Student: The target is an energy-coupling factor transport system ATP-binding protein from Bacillota.

Target sequence: MTDFITISNMNCSIRDIHILKDISLVFTDKGFTSLTGPNGSGKTTLGKVMTGILPFQSGQVSIEGKDIRSMSLPQIGRKIGYLFQNPDKQIFAPTVFEELAFGMKFKNCGEDEIRERTDEMLDIFDLKSIRDSTSYFLSQGEKQRLAIAAVLLNDPEFLILDEPTTGLDIKRKEDLSRYLDRIKSKVGILMISHDKSFIDRHSDRIIKLEGGCVKYDKRC

Starting nanobody sequence: QVQLVESGGGSVQPGESLRLSCQASGRNFELFFLAWYRQAPGKQRELVARISNEGYPYYGDSAWGRFTISRDNTRNTVYLQMTSLNVEDTAVYYCNGLIRVFFSFGFPEEYWGRGTQVTVSS

A model of the two together, with the target as the first chain:
């Protein structure tokens, strides 16, 4: 377990509104951290600063010791998987299968390996019956499951999941739970969530933001 | 396939302003992370500004405080408003689009415009 993302005295303002105030946090390459707090407390803003989507005005943010401001978005995106709160912000390919297979095709995986891993993910997230369906016309719940599956399938070094259980029924939450339990010893996870039962089940660490400040940061 | 076409370049005097536009053809503009890069003669291409698919701007050191990036998803257009221009801003300005940034693959789908010249001289 080694430091993956280090944040030191970081301040972030958006359109002159001070959203994150003097944030210092360290996230390691393994384990499961839940980020909680009321809406508007800066949770999503923090996740986006950690990926270079949003700038910050003072302090330091590093990924594996490298200043994030010296990294391009493609460089950051090779290391961090990010699930947007709205799945319409990240689904691109024409079909469900193509969306899932993209990363493995890029990595030159064999055709059999691609089919096997994609089929497993289709089964886990109950997407088999729509494998060849047009991804853009899926229901919101189907889009959510597809976006989650795609992010997970591409083997990131660290995951940021923005409200991943919103819109999932109990069975789909259980499927996600089993998968996250399988990988959290190998992948650092930050989940932004209000889902208390999911937080209580999975979290090794809980951070609460309030008013743009760390209210508490505790190990479970 | 996405095509990016820049416009709005030209010659201006120090202290003046220009607004660059980049029109995208094709679908899924709302998914793109869009950026402006520039390349001055004899220098490497550098990031000027980028804007996320959700509209969050990010500025490189050369642009901070003087330039504003924005997007209009209804017109499939990204803008760079440049103020207080100086001779060091003379460069070809390129529009850039990225999709799939956060799927942990080393091959982002990346698109470039052909560029528009900005010249600042007295």
């Amino acid at each position: 377990m080694t430091d993956f993302i280090t944040i030191s005295n970081m301040n972030c303002s958006i359109r002159d509104i001070h959203i994150l105030k003097d944030i210092s946090l360290v996230f390691t390459d393994k384990g499961f951290t839940s980020l909680t707090g009321p809406n508007g407390s800066g949770k999503t803003t923090l996740g986006k600063v950690m990926t270079g989507i949003l700038p910050f005005q003072s302090g330091q943010v590093s990924i594996e010791g490298k200043d994030i401001r010296s990294m391009s978005l493609p460089q950051i995106g090779r290391k961090i998987g990010y699930l947007f709160q709205n799945p319409d912000k990240q689904i691109f390919a024409p079909t469900v299968f193509e969306e899932l297979a993209f990363g493995m095709k890029f990595k030159n995986c064999g055709e059999d390996e691609i089919r096997e891993r994609t089929d497993e993910m289709l089964d886990i997230f109950d997407l088999k019956s729509i494998r060849d369906s047009t991804s853009y016309f899926l229901s919101q719940g189907e889009k959510q499951r597809l976006a989650i599956a795609a992010v997970l399938l591409n083997d990131p070094e660290f995951l940021i999941l923005d409200e991943p259980t919103t819109g999932l029924d109990i069975k789909r939450k259980e499927d996600l739970s089993r998968y996250l339990d399988r990988i959290k010893s190998k992948v650092g996870i930050l989940m932004i969530s209000h889902d208390k039962s999911f937080i209580d089940r999975h979290s090794d660490r809980i951070i609460k933001l309030e008013g743009g400040c760390v209210k508490y940061d505790k190990r479970c | 396939q996405v095509q990016l076409v820049e416009s709005g370049g030209g010659s201006v005097q120090p202290g003046e302003s220009l607004r660059l536009s980049c029109q995208a053809s094709g679908r899924n503009f709302e998914l793109f992370f869009l950026a402006w890069y520039r390349q001055a003669p004899g220098k490497q291409r550098e990031l000027v500004a980028r804007i996320s698919n959700e509209g969050y701007p990010y500025y490189g050191d050369s642009a901070w405080g003087r330039f504003t990036i924005s997007r209009d998803n209804t017109r499939n257009t990204v803008y760079l408003q440049m103020t207080s221009l100086n001779v060091e801003d003379t460069a070809v300005y390129y529009c850039n689009g990225l999709i799939r940034v956060f799927f942990s693959f080393g091959f982002p789908e990346e698109y470039w415009g052909r560029g528009t010249q900005v010249t600042v001289s007295s």

Tutor: All structures here, and all effects on binding, are computed rather than measured.

Student: Numbering each chain sequentially, the first round changes the nanobody by F33R+G106K. What happens?

Tutor: F33 in CDR1 rests against the target's I53 and L73, and the backbone of G106 in CDR3 hydrogen-bonds to target R78. Predicted binding is greatly reduced, and no reliable bound arrangement emerges. Arginine may suit that hydrophobic patch poorly, while lysine could repel R78.

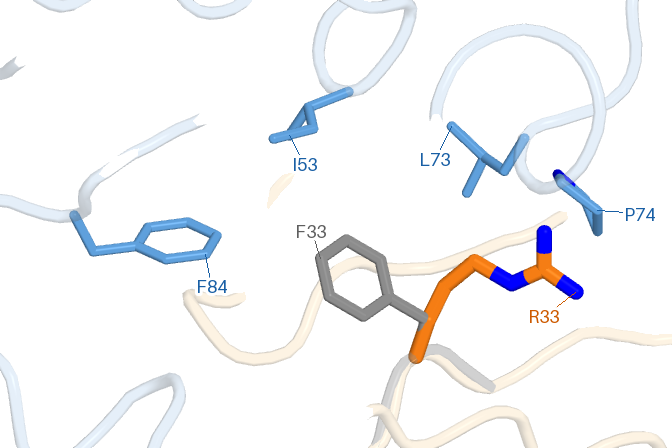
F33R beside target I53, L73, P74 and F84, with the old side chain gray, the new one orange and target residues blue. In every panel, a dashed line is a polar contact in that particular model; the discussion ignores those that don't recur across predictions.

Student: Back on the starting design, what about Y58N+F107P?

Tutor: Y58 in CDR2 lies against target P55, and F107 in CDR3 against target F106. The pair is expected to hurt badly, leaving the nanobody's placement uncertain. Losing both aromatic rings probably costs packing, and proline may also bend the loop.

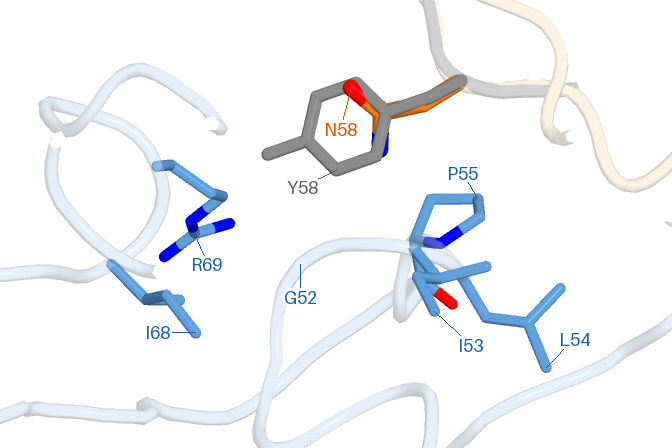
Y58N with target G52, I53, L54 and P55.

Student: How does E54F+F103S fare?

Tutor: E54 in CDR2 forms a salt bridge with target K48 and touches F84 and K89. F103 in CDR3 contacts the target's Q90, A150 and V151. The predicted effect is strongly negative, with no dependable complex to inspect. Phenylalanine cannot keep the salt bridge, which is a plausible cause, but this round cannot separate the changes.

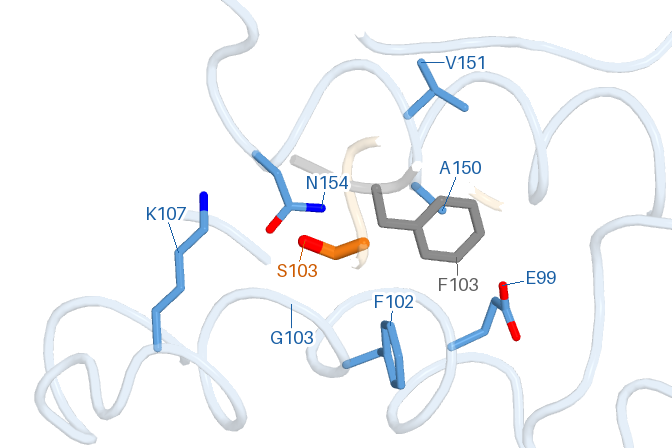
F103S near target A150, V151 and N154.

Student: And N28G alone?

Tutor: N28 in CDR1 leans on target F92. Replacing it is expected to reduce affinity sharply, and the new contacts cannot be assigned. Glycine might make the loop too flexible, though the old contact hardly explains so large an effect.

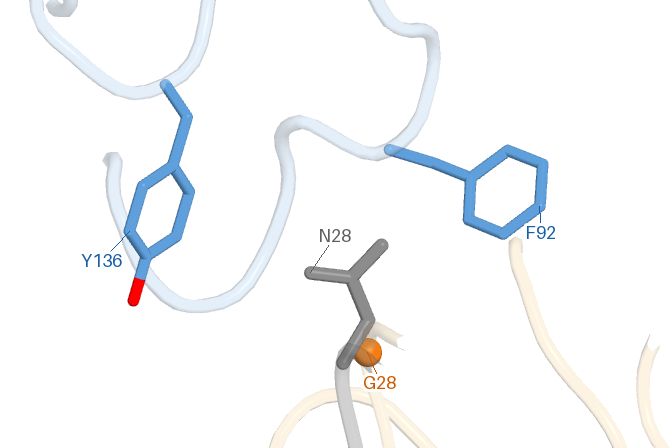
N28G with target F92 and Y136.

Student: What does N53V+F102V do?

Tutor: N53 in CDR2 touches target K89 and hydrogen-bonds to its backbone. The nanobody's F102, in CDR3, sits among target T51, I53, G77 and Y82, with a backbone-to-backbone hydrogen bond to Y82. Predicted binding falls steeply, and no clear docking remains. Valine may be too short for that pocket at 102, and at 53 it offers no side-chain hydrogen bond.

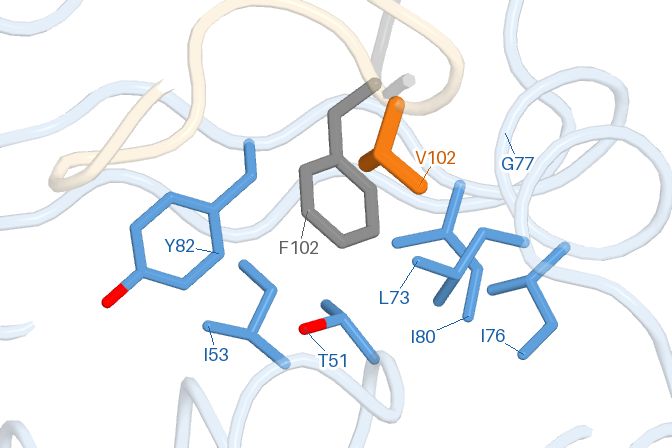
F102V among target T51, I53, G77 and Y82.

Student: Next is L98T+V101I, in CDR3.

Tutor: L98 touches target P74, and V101 touches its neighbour L73. These changes are expected to hurt considerably, and the resulting complex is uncertain. Threonine brings a hydroxyl to a nonpolar contact and isoleucine adds bulk, so either could upset a close fit.

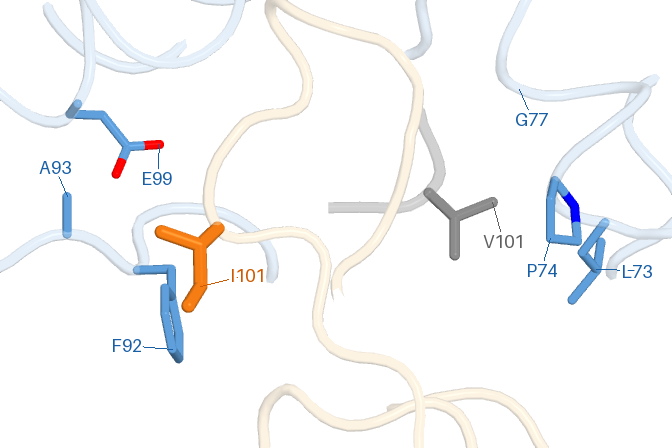
V101I near target L73, P74 and G77.

Student: What about N53H by itself?

Tutor: Again the asparagine lies against target K89 and bonds to its backbone. Predicted binding is improved, making this the best design so far. H53 keeps both interactions and also reaches target F84, which the nanobody's E54 stops touching. In CDR3, F103 gains a backbone hydrogen bond to target N154, and S104 meets target F102. Histidine probably suits the spot because it supplies a ring for packing while still hydrogen-bonding.

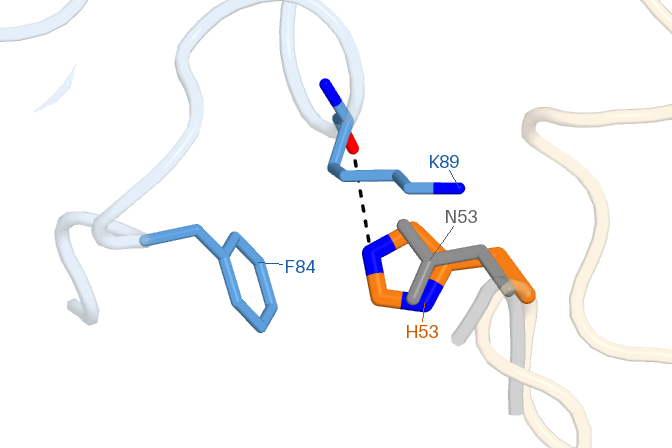
N53H beside target F84 and K89.

Student: With N53H carried forward, what comes of E54D+F102L?

Tutor: E54 pairs with target K48 and touches K89, while the nanobody's F102 occupies the pocket by target Y82, now contacting F84 too. The predicted effect is strongly negative, without a trustworthy binding position. Charge and hydrophobicity are preserved, so reach or shape may matter: aspartate is shorter, and leucine lacks a flat ring.

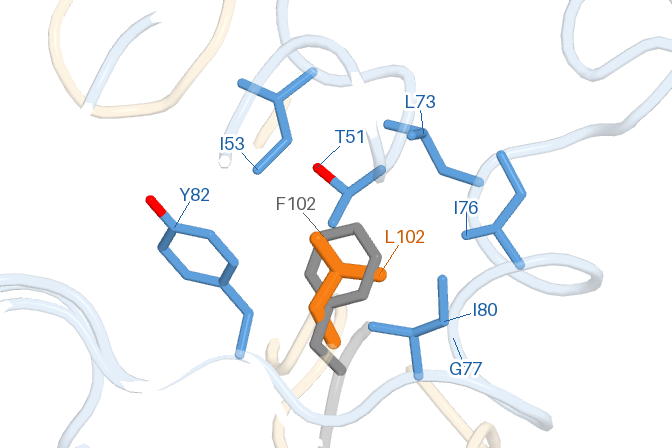
F102L among target T51, I53, G77 and Y82.

Student: And F107L+P108L, further along CDR3?

Tutor: F107 contacts target F106, and P108 sits against target P74. This pair is expected to reduce affinity greatly. No convincing complex forms in the prediction, perhaps because the leucines preserve neither the ring-to-ring contact nor proline's restraint on the loop.

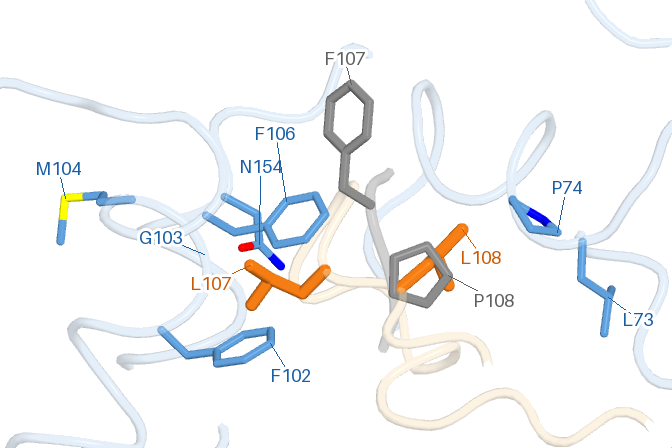
F107L+P108L with target L73, P74, F102 and F106.

Student: What happens with F33L+R100I?

Tutor: F33 covers target I53 and L73. R100 in CDR3 lies against the target's F92 and F102 and forms a salt bridge with its E99. Predicted binding is much reduced, and the interface is unresolved. Isoleucine cannot replace arginine's charge or length, and the smaller residue at 33 may add to the loss.

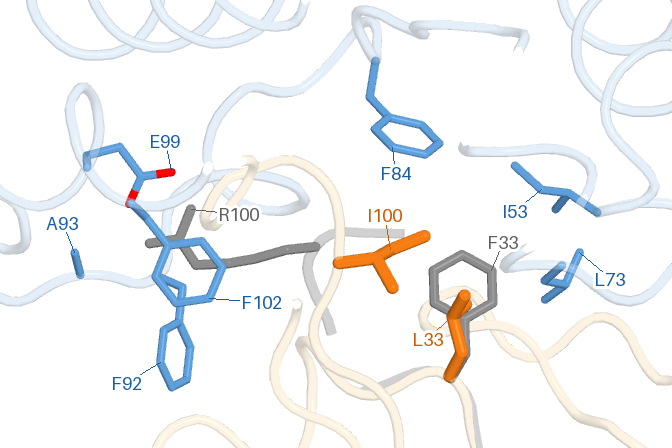
F33L+R100I with target I53, L73, F92, E99 and F102.

Student: How about E54D+I99L?

Tutor: E54 holds the salt bridge to target K48 and touches K89, and I99 in CDR3 rests on target F92. Together the changes are expected to hurt severely, with no reliable placement. Aspartate may fall short of K48, but it again has a partner, and leucine's different branching could matter too.

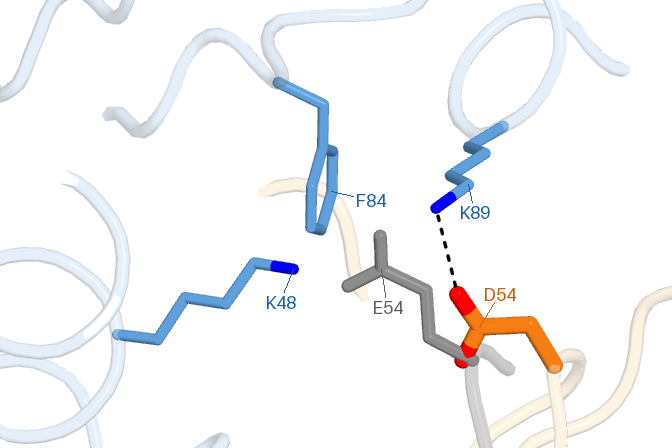
E54D near target K48, F84 and K89.

Student: The next round is L31K+F103E.

Tutor: L31 in CDR1 touches target K89 and F92. F103 contacts target Q90, A150 and V151, with its backbone bonded to N154. The pair is expected to enhance affinity and joins N53H in the best design so far.

K31 stays against F92 and hydrogen-bonds to the backbone of target I91. E103 hydrogen-bonds to Q90, touches F92 and keeps the N154 bond. The nanobody's F105 gains contact with target D155, although its N28 leaves F92 and H53 loses the bond to K89. Long polar side chains may work here by combining packing with hydrogen bonding, but neither change can take the credit alone.

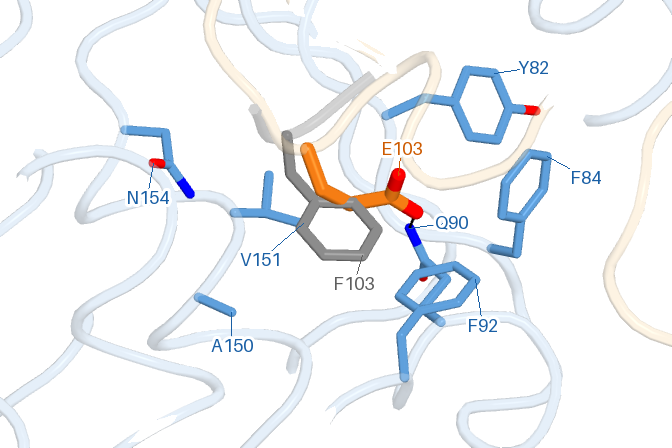
F103E with target Q90, F92, V151 and N154.

Student: Building on that, what does V101P+F107P do?

Tutor: V101 contacts target L73, and F107 target F106. The predicted effect is strongly negative. P101 only grazes target L73 and G77, while P107 still meets F106. Looser packing at 101 may contribute, as may the constraints both prolines put on CDR3.

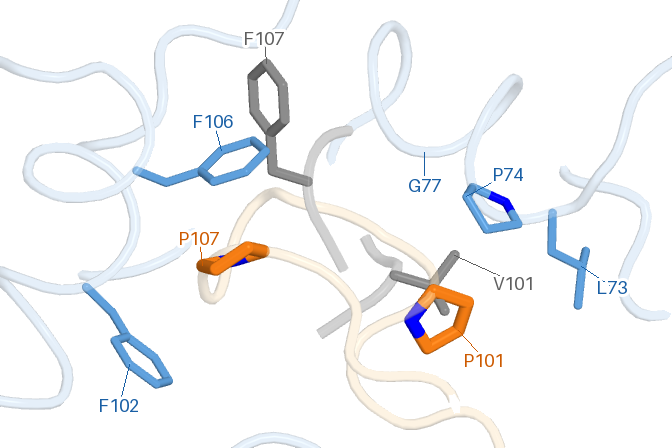
V101P+F107P with target L73, G77 and F106.

Student: What about E103S+F105H?

Tutor: E103 bonds to target Q90 and N154 and touches F92. F105, also in CDR3, now lies against target G103, K107, N154 and D155. These changes are expected to help, and both enter the best design so far.

S103 gives up Q90 but touches target V151 and retains its backbone bond to N154. H105 hydrogen-bonds to the backbones of target R78 and N154, nestling against N154, D155 and P156. The nanobody's K31 also gains a bond to the backbone of target D88. Histidine plausibly satisfies backbone groups that phenylalanine cannot, though serine's share is unknown.

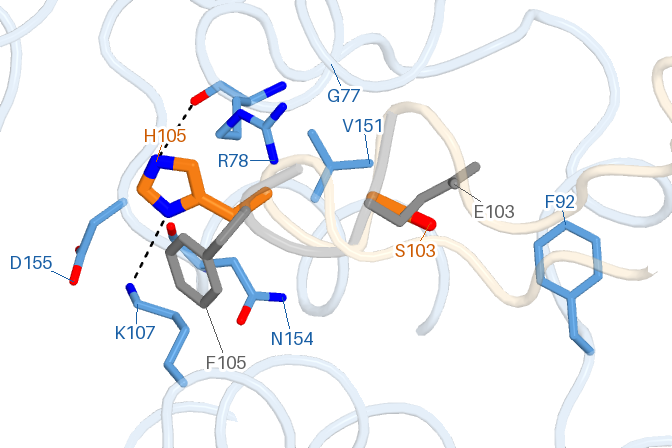
E103S+F105H with target R78, V151, N154 and D155.

Student: And I99P+F102I?

Tutor: I99 rests on target F92, and the nanobody's F102 fills the pocket of target T51, I53, G77, Y82 and F84. Predicted binding is sharply reduced, with no well-defined complex. Proline may distort the loop, and branched isoleucine may fit poorly where the ring sits.

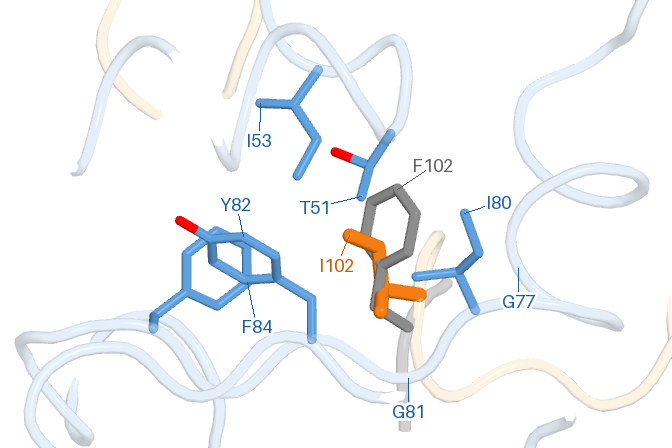
F102I among target T51, I53, G77, Y82 and F84.

Student: Which design comes out best overall?

Tutor: The one carrying L31K+N53H+F103S+F105H, whose predicted binding is greatly improved over the start. It includes F103S, which suggests that E54F is the larger problem in their shared round, although the surrounding residues differ.

Final sequence: QVQLVESGGGSVQPGESLRLSCQASGRNFEKFFLAWYRQAPGKQRELVARISHEGYPYYGDSAWGRFTISRDNTRNTVYLQMTSLNVEDTAVYYCNGLIRVFSSHGFPEEYWGRGTQVTVSS

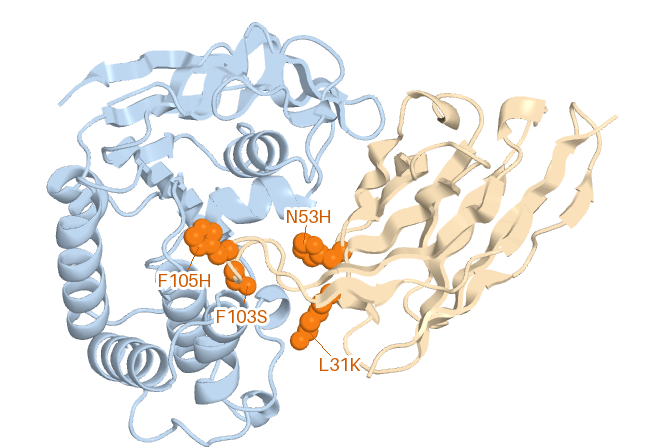
The whole final complex, with the target pale blue, the nanobody pale orange and side chains that differ from the start as orange spheres.

Student: So what does this target want from a binder?

Tutor: The predictions favor a closely fitted, largely hydrophobic CDR3: aromatic F102 in the pocket by target Y82, I99 on target F92, F107 on target F106, and L98, V101 and P108 over target L73 and P74. The nanobody's F33 and Y58 add aromatic packing, and its E54 and R100 pair with target K48 and E99. The evidence for these comes from contacts and paired changes, so their individual importance is inferred.

Around that core, the predictions favor side chains that can both pack and hydrogen-bond: histidine at 53 and, as parts of pairs, lysine at 31, histidine at 105 and a polar residue at 103. They argue against glycine at 28 and against combinations that introduce prolines into CDR3, shorten or remove the salt-bridging side chains, or replace the core's aromatic rings, even with other hydrophobic groups.